# A nanobody against ribonuclease VapC, residue by residue

The target, ribonuclease VapC from Actinomycetes: MRLHDVNVLIYAHRPESQGHEAYRQLIADDISSEQSYAVSDVVINGFLRIATDRRIYRTPTPLSLALAFAEQMRHQPTAVTVAPGPRHWSIVTRLCHEIGATGRDFPDVFLAALAIEHGCEFVTADKGFKRFRGLKVAEV

The starting nanobody: QVQLVESGGGLVQAEGSLRLSCLVSGDLLFAIYLGWYRQAPGKQREFVARIYFYGDIDYADSVRGRFTISKDNSKKTLYLQMGSLQPEDTAVYYCRLELVKAYWGQGTQVTVSS

The two are predicted to dock like this:
């Protein structure tokens, strides 16, 4: 079961992104598959923030379009909502100690721990996620 | 649920013109882009034109300068104005809406006679 990072959703969403067509196809295939995929509201929240940000985009995604995209990701028959469970904090603590986490690492540790807890393969454009022991990182 | 219904196809002589329409149903017309594709007998479906939510437009090289894509948001309609039609433009023309999933219409036949 795959969990997609914010950057993958953004690159699939914004046609001007480097590698857009590959990310678009990956997401379209994963949400249309008979196999389950994971959806995290933390990832969806990050997507909405970036897609609508005027500091990032000259023409930000209109709110209604960003919400429509997010809704289609969240509400496929094979979508499985994942959230921090009983083991998430202990996995966060372990990863923090293993990498010597500081500042900007913590959002990444949170997502890595989420994927580990739920047995997800993590799909990301950020090769830095390979540093997390026990995380399965998909090549894009 | 999004549904797309094409119309305006038909038989036309070479150098003629046609205007295709695609009515987009549902409560919400929101798309990353709206586009036209075509499929000639025995060939793969190919891109023709698309218009992005931010206003940029792409055309296939084979139709640039002859075809014009436009939309009317109040009518929930995508258009393809086809001019200087040639027999090679003979195909079924499909409307496409891109979000996370793509939505396709059933197609409208365009036949260009020499």
């Amino acid at each position: 079961m795959r969990l997609h990072d914010v950057n993958v959703l953004i690159y699939a969403h914004r046609p001007e992104s480097q590698g857009h067509e590959a990310y678009r196809q990956l997401i379209a295939d994963d949400i249309s598959s008979e196999q389950s995929y994971a959806v995290s509201d933390v990832v969806i929240n990050g997507f909405l923030r970036i897609a609508t940000d005027r500091r990032i985009y000259r023409t930000p995604t209109p709110l209604s379009l960003a919400l429509a995209f997010a809704e289609q990701m969240r509400h496929q028959p094979t979508a499985v909502t994942v959230a921090p469970g009983p083991r998430h904090w202990s996995i966060v603590t372990r990863l923090c100690h293993e990498i010597g986490a500081t500042g900007r690492d913590f959002p990444d540790v949170f997502l890595a721990a989420l994927a580990i807890e739920h047995g997800c393969e993590f799909v990301t454009a950020d090769k830095g996620f390979k540093r997390f022991r026990g995380l399965k990182v998909a090549e894009v | 649920q999004v549904q797309l219904v094409e119309s305006g196809g038909g038989l036309v002589q070479a150098e003629g013109s046609l205007r295709l329409s695609c009515l987009v149903s549902g409560d919400l017309l929101f798309a990353i882009y709206l586009g036209w594709y075509r499929q000639a007998p025995g060939k793969q479906r190919e891109f023709v034109a698309r218009i992005y939510f931010y206003g940029d437009i792409d055309y296939a090289d084979s139709v640039r300068g002859r075809f014009t894509i436009s939309k009317d948001n109040s009518k929930k309609t995508l258009y393809l104005q086809m001019g200087s039609l040639q027999p090679e433009d003979t195909a079924v023309y499909y409307c496409r809406l891109e979000l996370v999933k793509a939505y396709w219409g059933q197609g409208t036949q365009v036949t260009v006679s020499s």

The site is largely helical, with a hydrophobic surface formed by target Ile31, Leu65, Ala68, Phe69 and Met73, and polar contacts at target Arg24, Gln72 and Gln76. The binder's CDR3 covers most of this surface, CDR1 lies by target Leu65, and CDR2 meets the loops carrying target Pro15 and Thr59 to Pro62.

Numbering is sequential along each chain, with no antibody scheme, and residues belong to the binder unless marked as the target's. However plausible they look, all structures and binding effects here are computed, not measured. Each round is compared with the parent, meaning the best design so far.

## CDR3 and its neighbours on the helical face

Round 1 is Val100Phe. The valine sits against target Ile31, Phe69, Gln72 and Met73, with a backbone hydrogen bond to that glutamine. Predicted binding is reduced, so the parent stays. The variant cannot be placed reliably, which leaves the cause open.

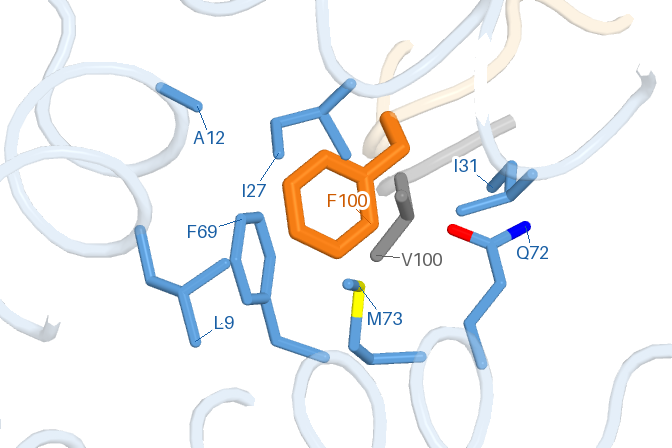
Val100Phe, with the old side chain in gray, the new one in orange, and target residues including Ile31, Phe69 and Met73 in blue. These views use one predicted model apiece and draw its polar contacts as dashes; the text goes by what most predictions agree on, which may be fewer bonds.

Round 2, Ala31Trp, enlarges a CDR1 residue that only grazes target Leu65. The mutation is predicted to be neutral and is not kept. Tryptophan makes the same marginal contact, suggesting that its bulk goes unused, while Glu98 settles against target Arg24.

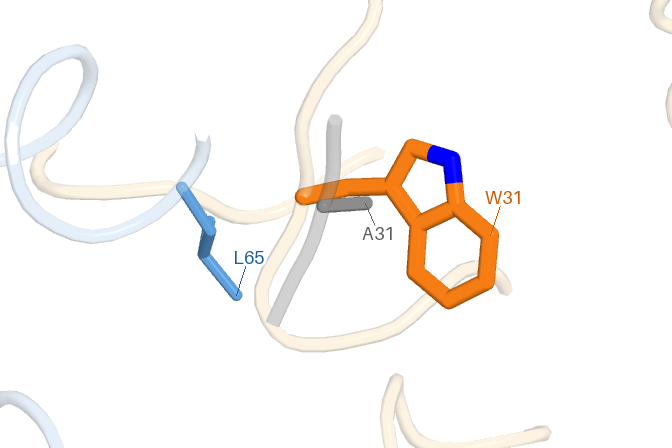
Ala31Trp beside target Leu65.

Round 3 pairs Tyr54Phe in CDR2 with Arg96Ile in CDR3. Tyr54 rests on target Pro15 and Thr59, and Arg96 lies near the like charge of target Arg24. Predicted affinity decreases sharply, and the pair is dropped. Removing a repulsion sounds attractive, but with no dependable model, neither mutation can be singled out.

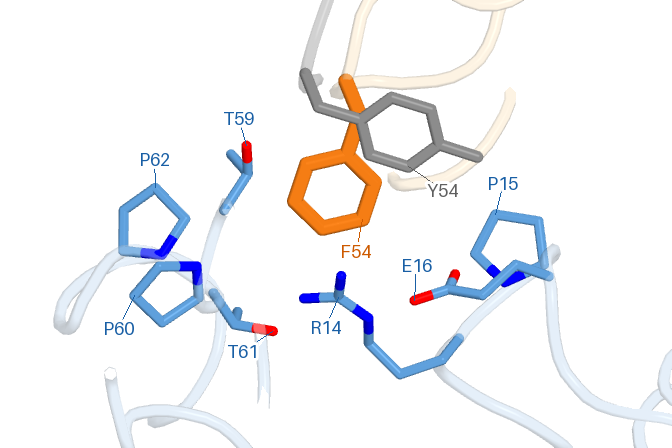
Tyr54Phe near target Pro15, Glu16 and Thr59.

In round 4, Leu99Ala shortens a CDR3 side chain lying on target Ala68, Phe69 and Gln72. This is predicted to be very harmful and is discarded. No clear binding mode emerges; alanine is probably too small to cover this hydrophobic patch.

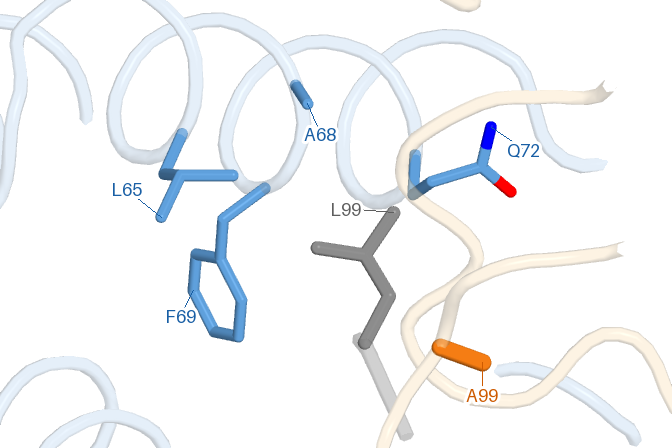
Leu99Ala facing target Ala68, Phe69 and Gln72.

Round 5, Glu98Gln, neutralizes the CDR3 residue that forms a salt bridge with target Arg24. Predicted binding is improved, and this becomes the parent. Gln98 hardly reaches the arginine, Ile32 shifts from target Leu65 to Phe69, and Val100 loses target Met73. The contacts do not readily explain the gain, though a salt bridge may fail to repay the cost of stripping water from a charge.

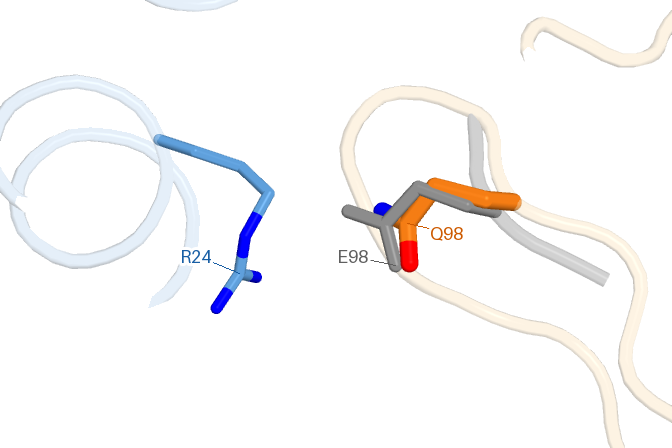
Glu98Gln beside target Arg24.

Round 6 combines Tyr54Phe, Leu99Thr and Val100Ile. Tyr54 touches target Pro15 and Thr59, while Leu99 and Val100 together cover target Ile31, Ala68, Phe69 and Gln72. Predicted binding is greatly reduced, and the parent stands. The pose is uncertain, but a small, polar threonine at 99 is a reasonable suspect given the alanine result.

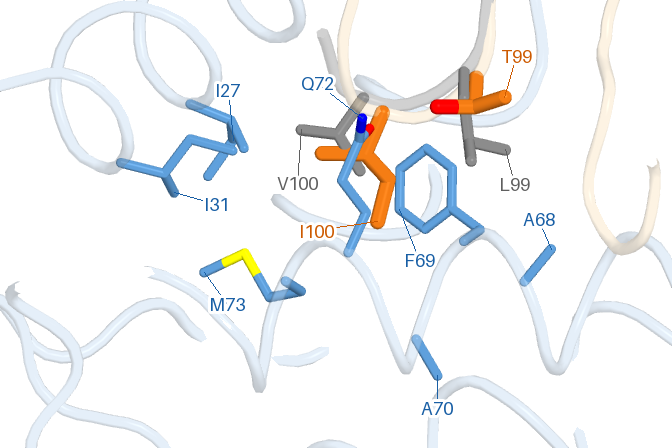
Val100Ile and Leu99Thr, overlaid on the parent's pose near target Ile31, Phe69 and Gln72.

Round 7 brings Ile32Leu, Leu99Ile and Tyr103Asn. Ile32 in CDR1 contacts target His13, Pro15 and Phe69, Leu99 occupies its helical patch, and Tyr103 in CDR3 hydrogen-bonds to target Gln72. The set is predicted to be strongly deleterious and is rejected. Altered branching or the shorter reach of asparagine could matter, but there is no trustworthy structure to check.

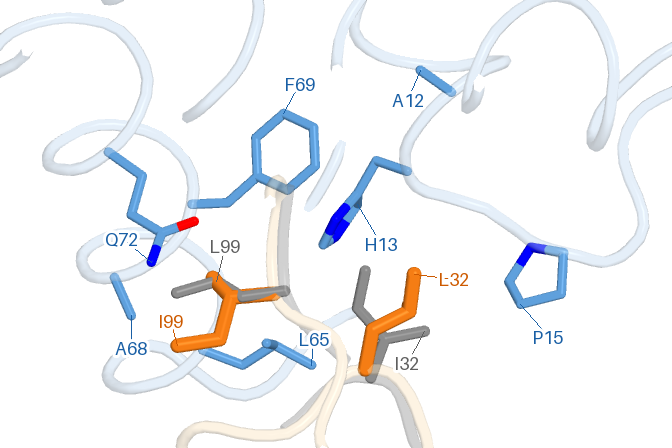
Leu99Ile and Ile32Leu among target His13, Pro15, Ala68 and Phe69.

Round 8 applies Val100Phe to the Gln98 parent, whose valine touches target Ile31, Phe69 and Gln72. Predicted binding is essentially unchanged, so valine remains. The ring reaches a pocket of target Leu9, Ala12, His13, Ile27, Phe47, Phe69 and Met73, and its backbone hydrogen-bonds to target Arg24 and Gln72. The contrast with round 1 suggests that its effect depends on residue 98.

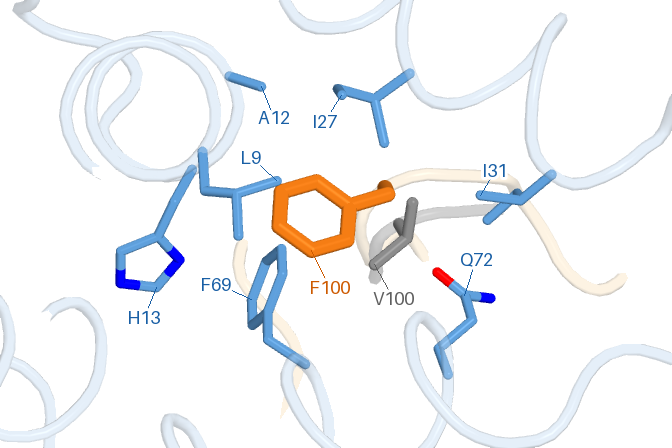
Val100Phe among target Leu9, Ala12, His13, Ile27 and Phe69.

## CDR1, CDR2 and the adjoining hydrophobic patch

Round 9 is Tyr33Arg, at a CDR1 position with no lasting target contact. Predicted affinity decreases steeply, and tyrosine is retained. The complex is not modelled with confidence. Perhaps the ring supports the binder's own loops, or a positive charge is unwelcome near target Arg24.

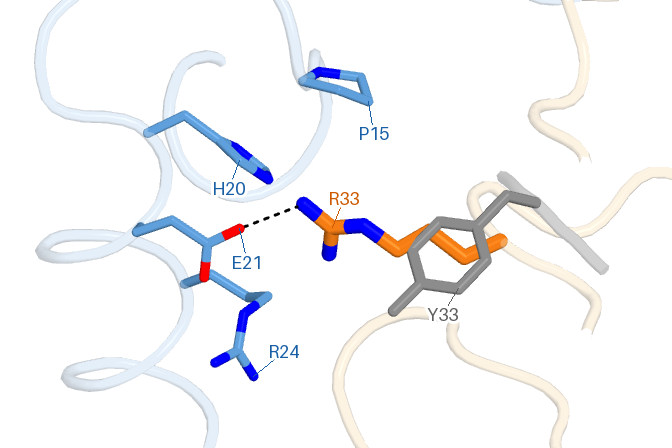
Tyr33Arg with target Pro15, His20, Glu21 and Arg24.

Round 10 joins Ala31Tyr, at the fringe of target Leu65, with Val100His, where valine meets target Ile31, Phe69 and Gln72. Together they are predicted to be very harmful, and neither is kept. No reliable pose results. Since position 31 tolerates tryptophan, a polar histidine in hydrophobic surroundings seems the likelier cause.

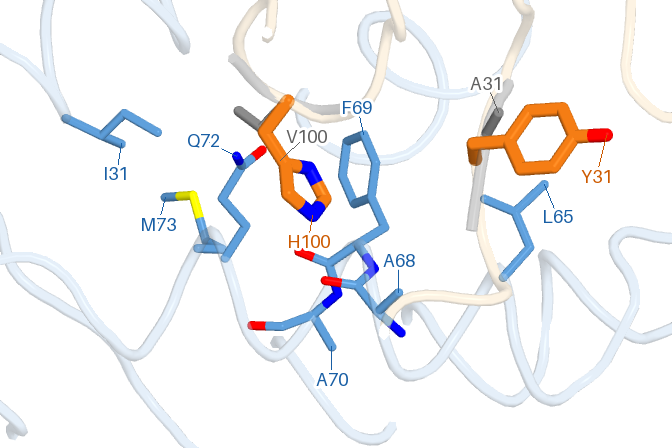
Val100His and Ala31Tyr, overlaid on the parent's pose near target Ile31, Leu65 and Phe69.

In round 11, Tyr54Asn replaces the ring lying on target Pro15 and Thr59. It is predicted to be harmless but no better, so the parent stays. Asn54 skims target Pro15 and Glu16, and Gln98 moves against target Arg24. Ile32 loses target Pro15, while Phe53 trades target Thr61 for Arg14 and Pro15, which may compensate.

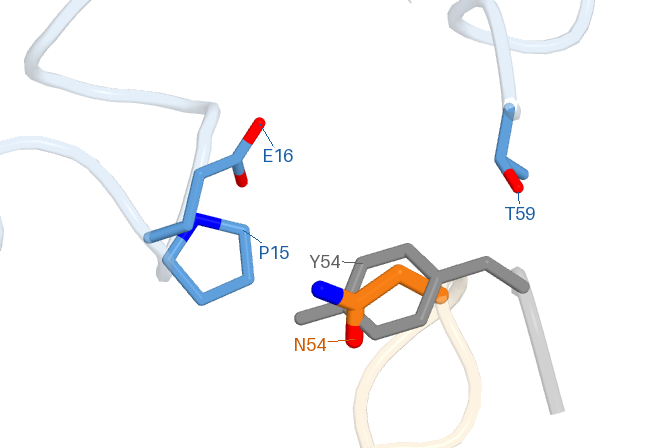
Tyr54Asn beside target Pro15, Glu16 and Thr59.

Round 12, Leu99Phe, enlarges the residue on target Ala68, Phe69 and Gln72. Predicted binding is reduced, and leucine stays. The ring adds target Leu65, Phe53 reaches target Arg14, and Lys101 hydrogen-bonds to target Ser32. However, Val100 and Lys101 lose their backbone hydrogen bonds to target Gln72, so the extra bulk probably nudges CDR3 out of position.

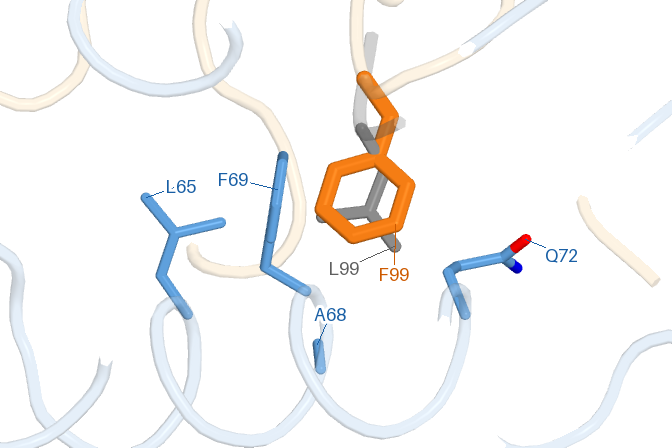
Leu99Phe against target Leu65, Ala68, Phe69 and Gln72.

Round 13 makes Leu29Thr, Tyr54Phe and Tyr103Ala. Leu29 in CDR1 brushes target Ser64 and Leu65, Tyr54 lies on target Pro15 and Thr59, and Tyr103 hydrogen-bonds to target Gln72. A large decrease in predicted affinity rules the set out. Alanine cannot make tyrosine's hydrogen bond, although without a credible pose that is only one possible cause.

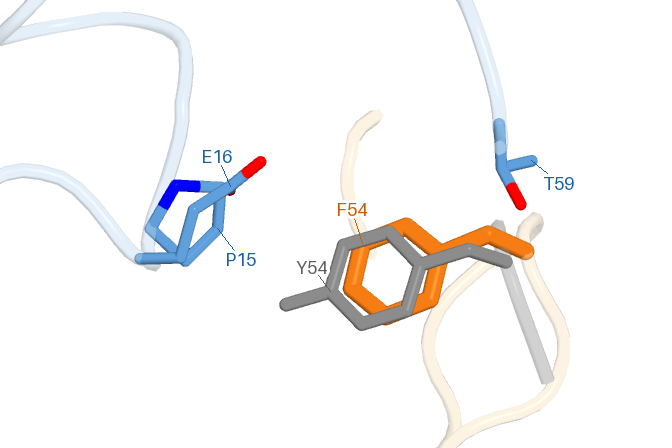
Tyr54Phe, overlaid on the parent's pose near target Pro15, Glu16 and Thr59.

Round 14 changes CDR1 with Leu28Ile and Phe30Glu. Leu28 has no consistent contact, and Phe30 now rests on target Ser64 and Ala68. The pair is predicted to be beneficial and is carried forward. Glu30 keeps those contacts, adds target Leu65 and hydrogen-bonds to the serine. Ile28 grazes target Gln72, and Ile32 regains target Leu65. Glutamate plausibly suits this edge by offering a nonpolar stem and a hydrogen-bonding tip, but neither mutation is tested alone.

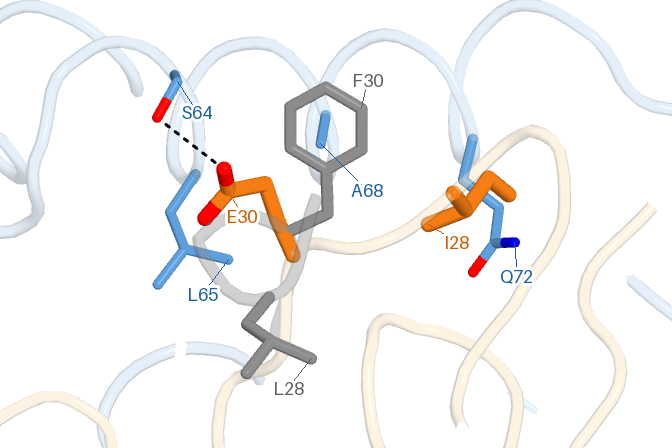
Phe30Glu and Leu28Ile along target Ser64, Leu65, Ala68 and Gln72.

## The target's loops and the pocket beside them

Round 15 is Phe53Asn, at the CDR2 ring covering target Thr61, Pro62 and Leu65. Predicted binding is strongly reduced, and the mutation is dropped. Asn53 holds only target Leu65, which Ile32 loses. This surface appears to need a broad nonpolar side chain.

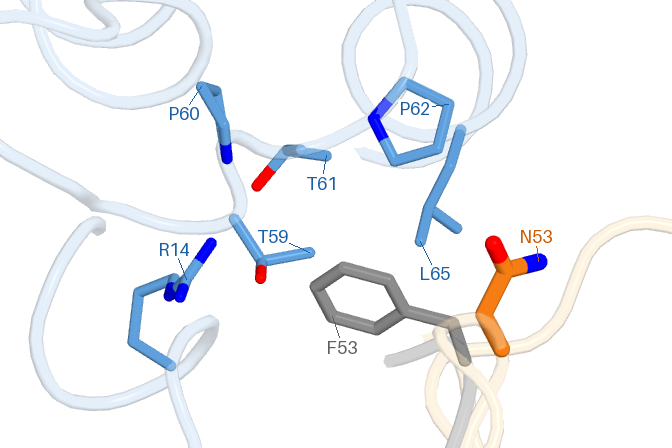
Phe53Asn near target Thr61, Pro62 and Leu65.

Round 16 combines Tyr52Trp, Tyr54Asn and Arg96Gly. Both CDR2 tyrosines touch target Pro15, Tyr54 also meets target Thr59, and Arg96 is near target Arg24. The combination is predicted to be highly deleterious and is set aside. Trp52 keeps the proline, Asn54 keeps the threonine, Gly96 has no stable contact, and Ile32 loses target Leu65. These modest shifts hardly explain the drop; glycine may loosen the base of CDR3.

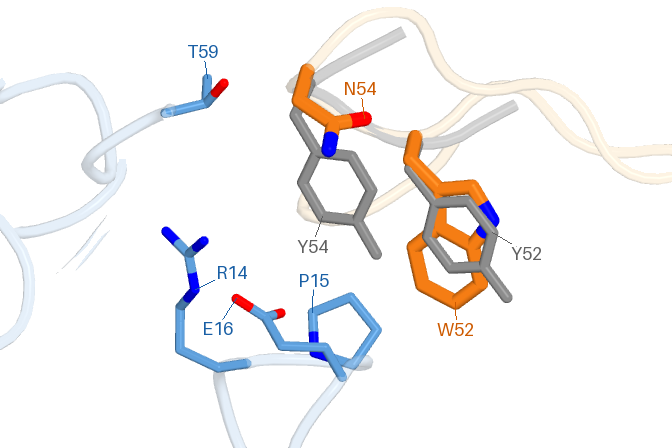
Tyr54Asn and Tyr52Trp near target Arg14, Pro15 and Thr59.

Round 17 makes Ala31Gly, Phe53Trp and Val100Phe. Ala31 brushes target Leu65, Phe53 covers target Thr61, Pro62 and Leu65, and Val100 meets target Ile31, Phe69, Gln72 and Met73. Predicted affinity increases, giving a new parent.

Gly31 remains peripheral, Trp53 spans target Arg14, Thr59, Pro62 and Leu65, and Phe100 enters the pocket by target Leu9, with backbone hydrogen bonds to target Arg24 and Gln72. Lys101 gains target Ala28, and Ile28 gains target Glu71, though Asp27 now nears that like charge. Glu30 loses target Ala68, and Ile32 loses target His13 and Leu65. The larger rings may fill the site better, but Val100Phe alone gives no gain on earlier parents, so the credit belongs to the set.

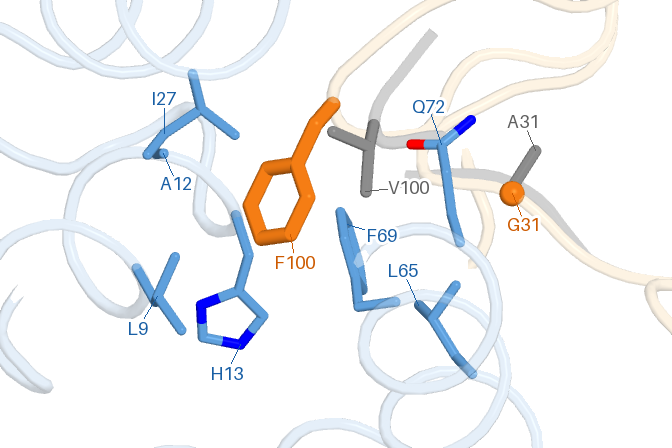
Val100Phe and Ala31Gly with target Leu9, Ala12, Ile27, Leu65 and Phe69.

Round 18 introduces Ile32Ala, Asp58Tyr and Lys101Leu. Ile32 touches target Pro15 and Phe69, and Asp58 in CDR2 has no regular partner. Lys101 in CDR3 lies on target Ala28 and Ile31 and hydrogen-bonds to target Gln76 and, through the backbone, Gln72. Predicted binding is reduced, so the parent stands.

Ala32 only skims target Leu65, Tyr58 stays unengaged, and Leu101 adds packing against target Ser32 and Gln72 but loses the bond to Gln76. Contacts also shift around CDR1 and Trp53. Losing the isoleucine's bulk or the lysine's hydrogen bond could account for the result.

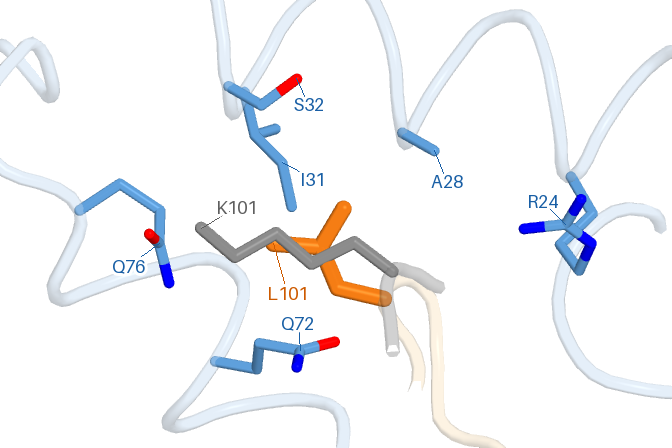
Lys101Leu among target Ala28, Ile31, Ser32, Gln72 and Gln76.

## The interface as a whole

The best design comes from round 17 and carries Leu28Ile, Phe30Glu, Ala31Gly, Phe53Trp, Glu98Gln and Val100Phe. Its predicted binding is greatly improved over the start, and its interface is modelled with confidence.

Its sequence: QVQLVESGGGLVQAEGSLRLSCLVSGDILEGIYLGWYRQAPGKQREFVARIYWYGDIDYADSVRGRFTISKDNSKKTLYLQMGSLQPEDTAVYYCRLQLFKAYWGQGTQVTVSS

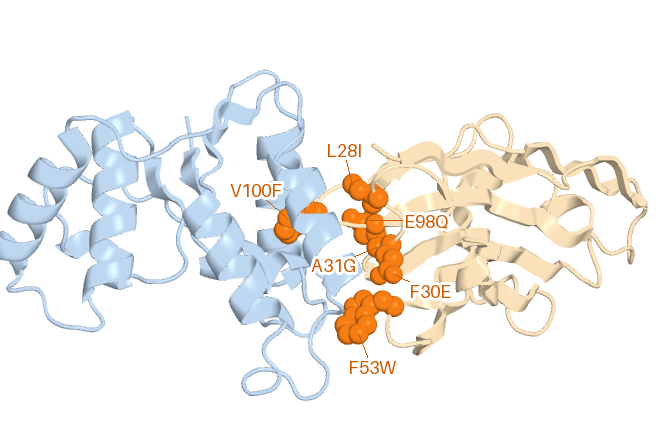
The whole complex, with the target in pale blue, the binder in pale orange and the mutated side chains as orange spheres.

The predictions favor a CDR3 that covers the hydrophobic surface around target Phe69 while keeping its backbone hydrogen bonds to target Gln72. Leucine fits position 99, where both alanine and phenylalanine do worse. Position 100 takes valine or, in a suitable background, phenylalanine, and neutral glutamine is preferred to glutamate at 98. Outside CDR3, the models favor a large aromatic at 53 over target Pro62 and Leu65, and Glu30 together with Ile28 along the helix. Positions 31 and 54 allow some variety.

The predictions argue against a small polar residue at 53 and against arginine at 33. Ile32, Arg96, Lys101 and Tyr103 also look worth keeping, with less certainty, since they are replaced only alongside other mutations.